Designing a nanobody against the C-terminal domain of MinC

An aspartate sits on a loop of MinC, just past a glycine and within reach of an arginine from the starting nanobody. It belongs to a site of mixed strands and loops on the C-terminal domain of this Campylobacterales protein. All structures and binding effects described here are predictions from modelled interfaces, not measurements.

Target sequence: MKVKQYSVKVFEINIESQSSFLTFMDKNIIMLKHYLIYLRGEITPAIEEYLNKNDITYTTRLSLSDTKHQDLVLKQSDLKIIDEIVRSGQDIKVASDLLILNRVNSGAKLQVEGNLIITGVVDGMIFCNGDFMLVKTSSKAMIVFNGVEIDGSLLQNKFNKIIFNGDEIIVTPIAKEPKWA

Starting nanobody: QVQLVESGGGLVQAGGSLRLSCAASGRTFNVFAMGWFRQAPGKEREIVGAIRNGVDKTYYADSVRGRVTISRDYAQNTVYLQMNSLKPEDTAVYYCAAMLRRPKYDTYSEEEFNYWGQGTQVTVSS

Backbone model:
Amino acid sequence: MKVKQYSVKVFEINIESQSSFLTFMDKNIIMLKHYLIYLRGEITPAIEEYLNKNDITYTTRLSLSDTKHQDLVLKQSDLKIIDEIVRSGQDIKVASDLLILNRVNSGAKLQVEGNLIITGVVDGMIFCNGDFMLVKTSSKAMIVFNGVEIDGSLLQNKFNKIIFNGDEIIVTPIAKEPKWA
Amino acid sequence: QVQLVESGGGLVQAGGSLRLSCAASGRTFNVFAMGWFRQAPGKEREIVGAIRNGVDKTYYADSVRGRVTISRDYAQNTVYLQMNSLKPEDTAVYYCAAMLRRPKYDTYSEEEFNYWGQGTQVTVSS
């Protein structure tokens, strides 16, 4: 018998209704596949089918320590959503995961501790310390991912999935462009 | 090619406060994290805390949690360690360090830090 111990990031989701849960999951599925999902509330057959169909790693049983551990655990990470253009001169700092549903203009700066998805074209500067990014950049963009500047010429004209796997940074173009808007 | 210079050490009475500064030169704000370590006489060097580049996410060792704060001034290229409610056991040489890239296991182990300052002495009298 072999035993390994390691730590993972967890999304805790309180299911208030089937429809709100499925809507949330549909909007965030790409990001959520990289986490262990802790589900609280009623898991309906439709929810269970969705989770199995999409190979979501989840648990309903997670034992947390007492109040002392709550003080040591940072605030539950939330997903921040920006549904507007990030304009020149803005310096956006986010401690959580970030989803931007628009473009990032030249002269804008993003500083993200979590994972980052941007559906529009990035012309500005990105500093991201998450496990992955999904971005499409122009030649104007500057990206620093986990302390490493990514050569913009490797990213041009395509959406790229950029992953830190614990050892290296892997840049993979998406073979079929997503239809965001 | 990062150079780190600590300052602000000295003698302080128990219960007092002290702010240490770490002036950085070179490409310091393209690093993954900055850390503060300390080494008391006859003991192993230990982490005090760290701050990640960007949103300034912080980590503090249990022995100092609630008594210290790490912050950055990007314009002056400086990292600070504010220490409050100082105790005689906080007496040590304090070191600033830089971590160039994210470590495999997201740890702040001493071996993951690439550049080190020369240290500044903090002495807490009873």

Residues are numbered sequentially along each chain, not by an antibody scheme. Each design makes one replacement in the binder and is compared with the best design so far, initially the starting nanobody.

The first design is R102H, in CDR3. The binder's R102 forms a salt bridge with that aspartate, D131, hydrogen bonds to the backbone of the target's G130 and N146, and lies against N146 and F164. For the R102H variant, predicted binding deteriorates. The complex cannot be modelled reliably, but histidine is shorter and mostly uncharged, so it probably cannot keep the salt bridge.

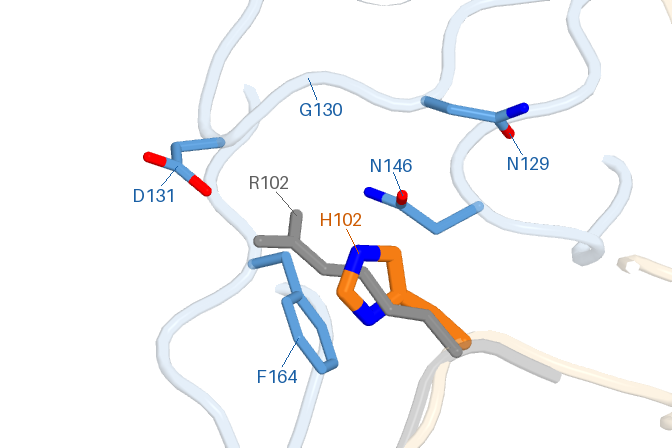
R102H laid onto the earlier design's pose near the target's G130, D131 and N146, with the old side chain gray, the new one orange and target residues blue. In every panel, a dashed line is a polar contact in that particular model; some don't hold up in repeat predictions, and the text doesn't count them.

R102Y replaces the same arginine, the partner of D131, with a large aromatic residue. Introducing R102Y decreases the computed affinity. Again no dependable binding mode emerges. Tyrosine could in principle lie against the target's F164, but it offers the aspartate no positive charge.

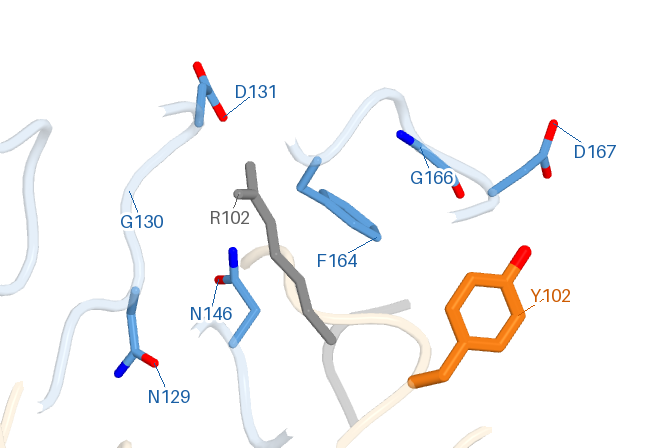
R102Y laid onto the earlier design's pose, with the target's D131, N146 and F164.

G54F adds a side chain in CDR2, where the glycine only grazes the target's K93 and Q111. In the model, G54F appears to compromise binding. The binder's placement becomes uncertain, perhaps because a broad, rigid ring is hard to fit here.

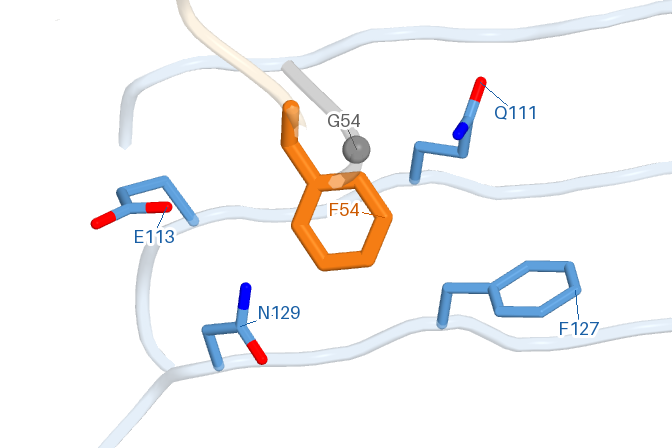
G54F beside the target's Q111, E113, F127 and N129.

R102K keeps the positive charge that faces the target's D131 but changes the group carrying it. R102K weakens the predicted interaction. There is no trustworthy structure to inspect, but charge alone seems insufficient. Arginine's flat guanidinium group can donate hydrogen bonds in several directions, and lysine's amine may be unable to serve both D131 and the G130 backbone.

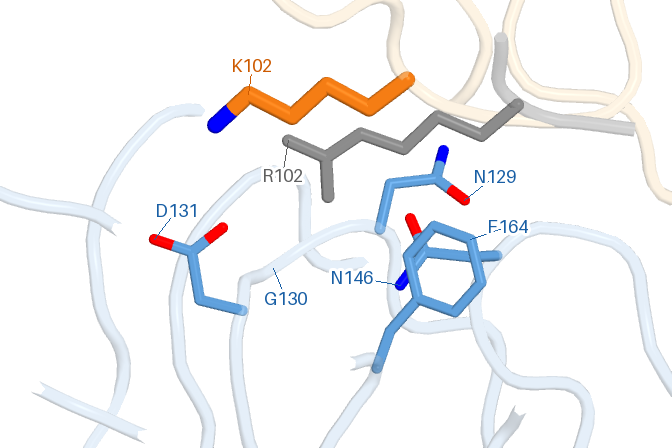
R102K with the target's G130, D131, N146 and F164.

L100P replaces a CDR3 leucine that just brushes the target's G147. With L100P installed, the nanobody is expected to bind about as well as before. Proline skims N146 and G147, while the binder's V55 loses contact with Q111 and V112. Position 100 seems too peripheral to matter much, and the leucine stays.

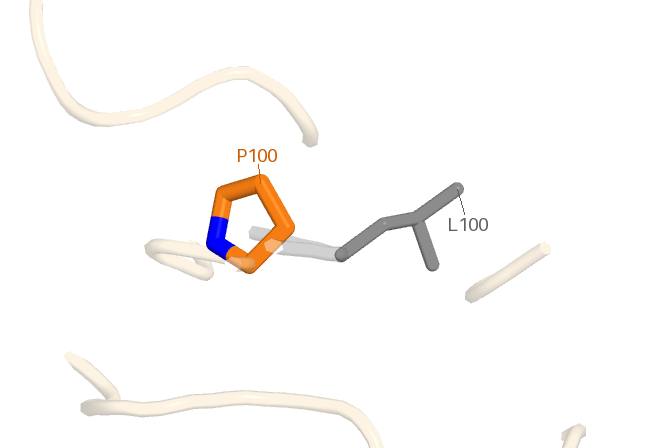
L100P, with no target residue close enough to be drawn.

N53D puts a negative charge on a CDR2 residue that makes a backbone hydrogen bond with the target's N129. For the N53D variant, modelled binding deteriorates. No clear pose is found, so the cause is uncertain. One possibility is that the charge is unwelcome at a site that already carries acidic residues such as E113.

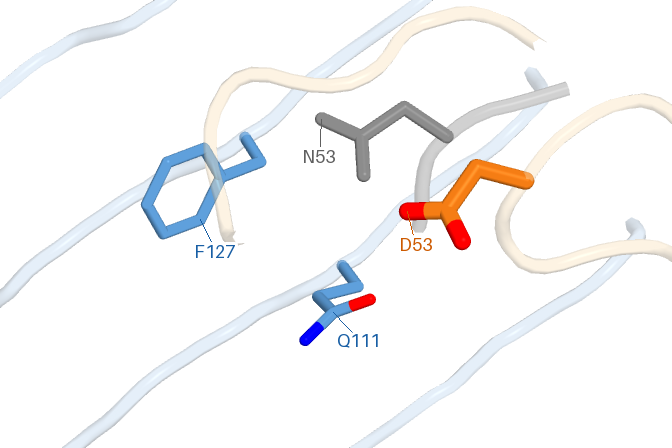
N53D with the target's Q111 and F127.

G54I returns to the glycine that lightly touches the target's K93 and Q111. Introducing G54I greatly increases the predicted affinity. Isoleucine nestles against Q111, V112, F127 and N129, although the binder's V55 gives up Q111 and V112, and N53 loses its backbone hydrogen bond to N129. A branched aliphatic side chain apparently fills space that glycine leaves empty and that phenylalanine fits poorly. G54I is carried forward in the best design so far.

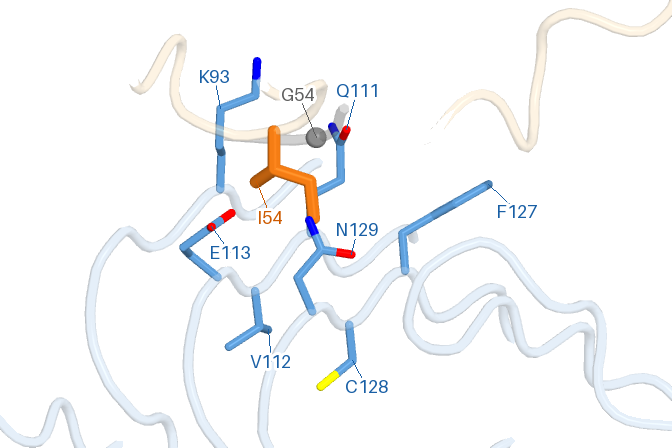
G54I among the target's Q111, V112, F127 and N129.

F32Q replaces a CDR1 phenylalanine that rests on the target's N129 and N146. In the calculations, F32Q appears to compromise binding severely. The model no longer settles on a binding mode. Glutamine might look a natural partner for asparagines, but their flat amides can also lie against a ring, and that is probably the more useful contact here.

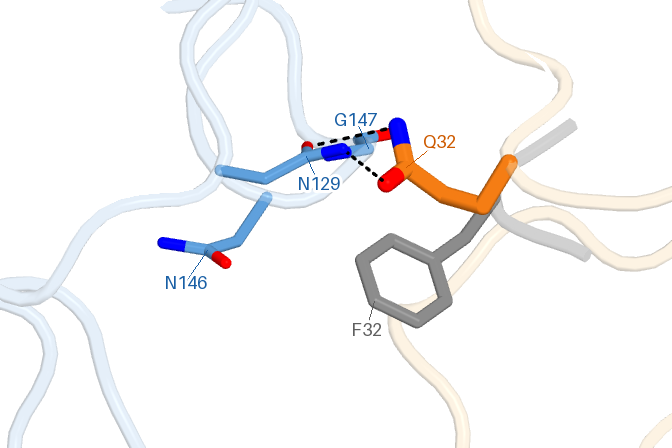
F32Q near the target's N129, N146 and G147.

F29I changes another CDR1 phenylalanine, which in the best design so far touches the target's V144. F29I leaves the predicted strength of the interaction about the same. Isoleucine contacts F127 and M142 instead, and the binder's R27 gains a salt bridge with E149. One hydrophobic contact seems to be traded for another, and even the new salt bridge brings no clear benefit. F29 is retained.

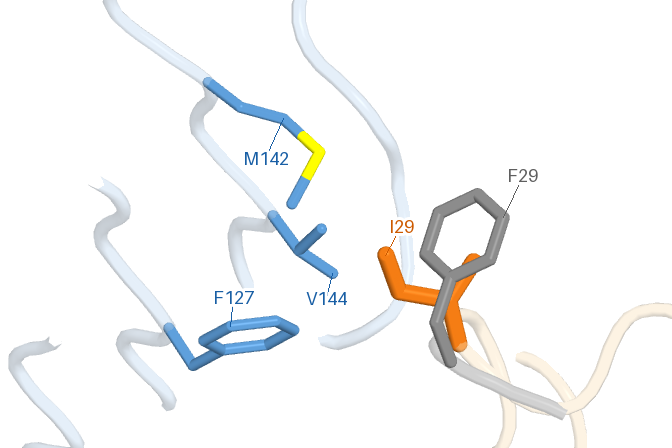
F29I with the target's F127, M142 and V144, the old binder laid onto the new pose.

F32Y adds a hydroxyl to the ring lying on the target's N129 and N146. With F32Y installed, the model predicts a roughly equivalent binder. The pose shifts and the binder's N30 reaches V144, but tyrosine still covers both asparagines. The ring is likely what counts, and the replacement is not kept.

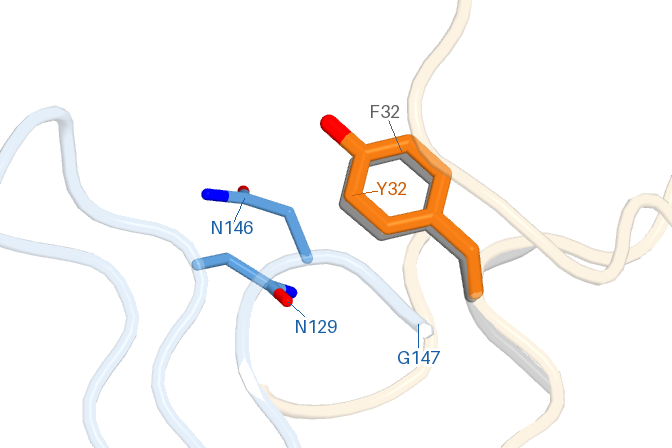
F32Y with the target's N129, N146 and G147, the old binder laid onto the new pose.

F32V exchanges that same ring, which spans N129 and N146, for a small hydrophobic side chain. For the F32V variant, predicted binding deteriorates sharply. Valine reaches only N146, and the binder's I54 also loses N129. A new hydrogen bond from the binder's N30 to the G147 backbone does not compensate. Taken with glutamine and tyrosine, this suggests that position 32 needs an aromatic face, not merely hydrophobicity.

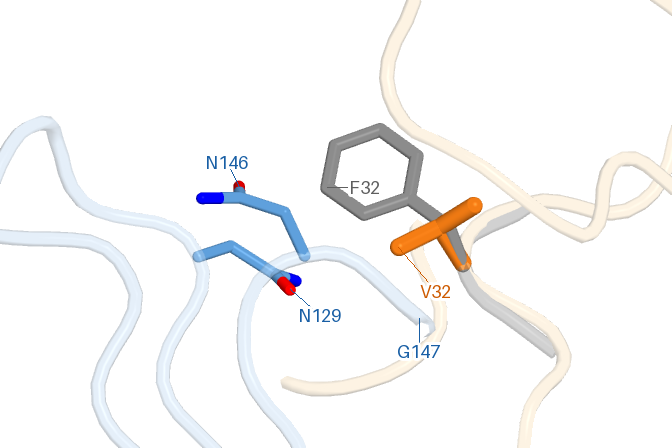
F32V with the target's N129, N146 and G147, the old binder laid onto the new pose.

P103S replaces a CDR3 proline in faint contact with the target's F164 and G166. Introducing P103S increases the computed affinity. Serine only grazes F164, and the binder's R102 loses a hydrogen bond it had been making to the N129 backbone, so the contacts do not explain the gain. Removing proline's constraint may let the loop settle more comfortably. P103S joins G54I in the best design so far.

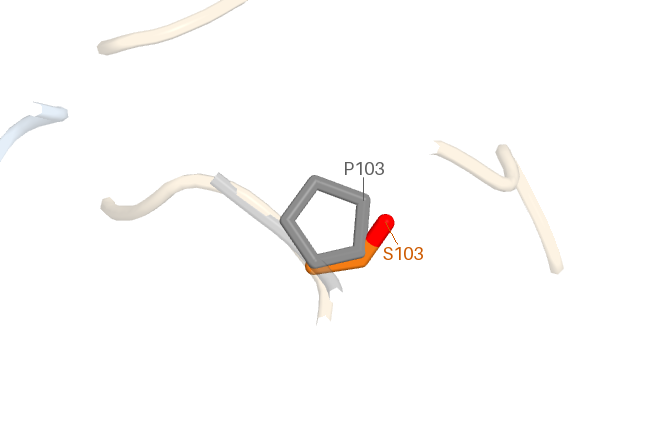
P103S, with no target residue near enough to be drawn.

Y105D changes a CDR3 tyrosine that has no lasting contact with the target. In the model, Y105D appears to boost binding. The backbone of D105 hydrogen bonds to that of the target's G166, and I54 gains a backbone hydrogen bond with K93. Meanwhile the binder's K104 loses its G166 contact and its salt bridge with D167, and F29 leaves V144. Because the new bond at 105 uses the main chain, the benefit may come from the loop's position rather than from the acidic group. Y105D is also carried forward.

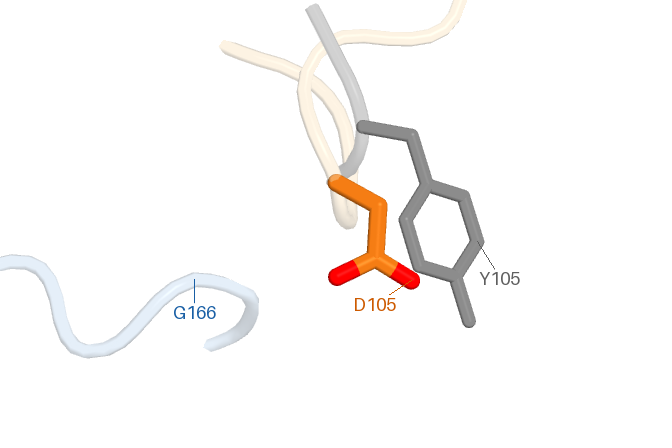
Y105D beside the target's G166.

I54F replaces the isoleucine that now touches the target's K93, Q111, V112, F127 and N129. I54F greatly weakens the predicted interaction. The ring keeps only Q111 and F127, and the backbone hydrogen bond with K93 disappears. The binder's N53 also loses a hydrogen bond to N129, while R52 gains some packing against E113. As with G54F, the likely problem is shape: the ring seems unable to settle where isoleucine does.

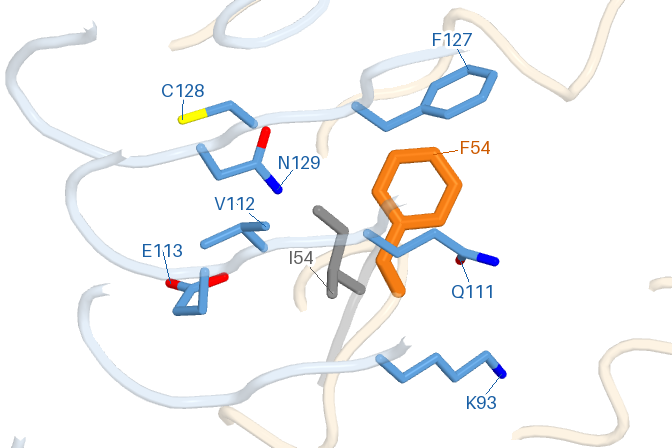
I54F among the target's K93, Q111, V112, F127 and N129.

R102N puts a short, neutral amide in place of the arginine that engages the target's G130, D131, N146 and F164. With R102N installed, the nanobody is predicted to be a far inferior binder. Its position on the target becomes unclear. Like histidine, tyrosine and lysine, asparagine presumably lacks arginine's combination of reach, charge and hydrogen bonding.

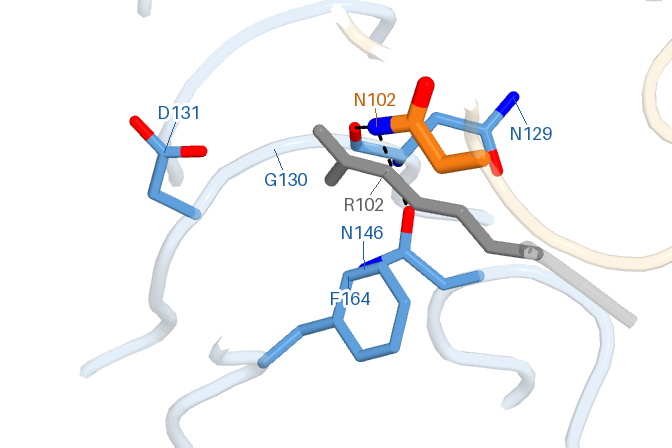
R102N with the target's G130, D131, N146 and F164.

R52T replaces the CDR2 arginine that forms a salt bridge with the target's E113. For the R52T variant, modelled binding deteriorates markedly. Threonine still touches E113 and hydrogen bonds to it, but the salt bridge is gone, as is the backbone bond between the binder's I54 and K93. A neutral hydrogen bond appears to be a poor substitute for the charge pair.

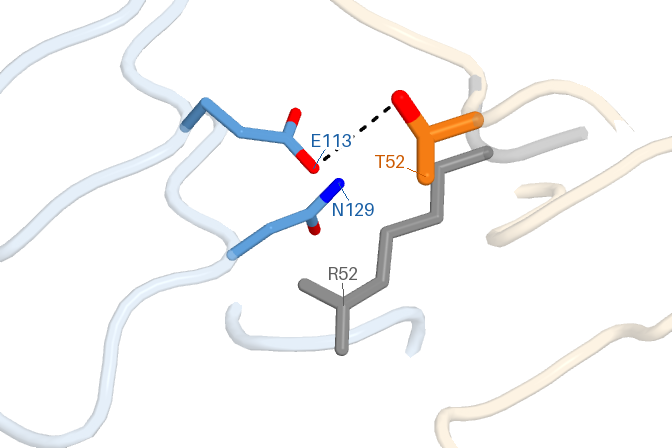
R52T with the target's E113 and N129.

The best design overall combines G54I, P103S and Y105D. It is predicted to bind far better than the starting nanobody, and its interface is modelled with confidence.

Final nanobody: QVQLVESGGGLVQAGGSLRLSCAASGRTFNVFAMGWFRQAPGKEREIVGAIRNIVDKTYYADSVRGRVTISRDYAQNTVYLQMNSLKPEDTAVYYCAAMLRRSKDDTYSEEEFNYWGQGTQVTVSS

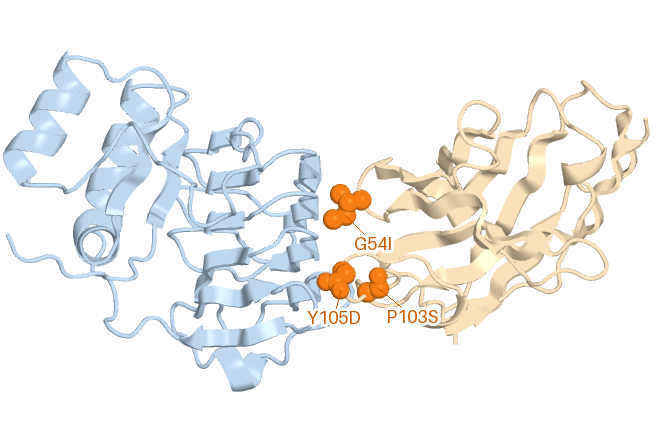
The whole final complex, with the target pale blue, the binder pale orange and the side chains that differ from the start as orange spheres.

For this target, the predictions favor a binder with arginine at 102 for D131 and the nearby backbone, and arginine at 52 for E113. They favor an aromatic ring at 32, phenylalanine or tyrosine, across the target's N129 and N146, and isoleucine at 54 against Q111, V112, F127 and N129. In CDR3 they prefer serine at 103 and aspartate at 105, possibly for their effect on the loop, while positions 29 and 100 tolerate the replacements tried. The changes they advise against are giving up either arginine, removing the ring at 32, putting a ring at 54 and placing a negative charge at 53.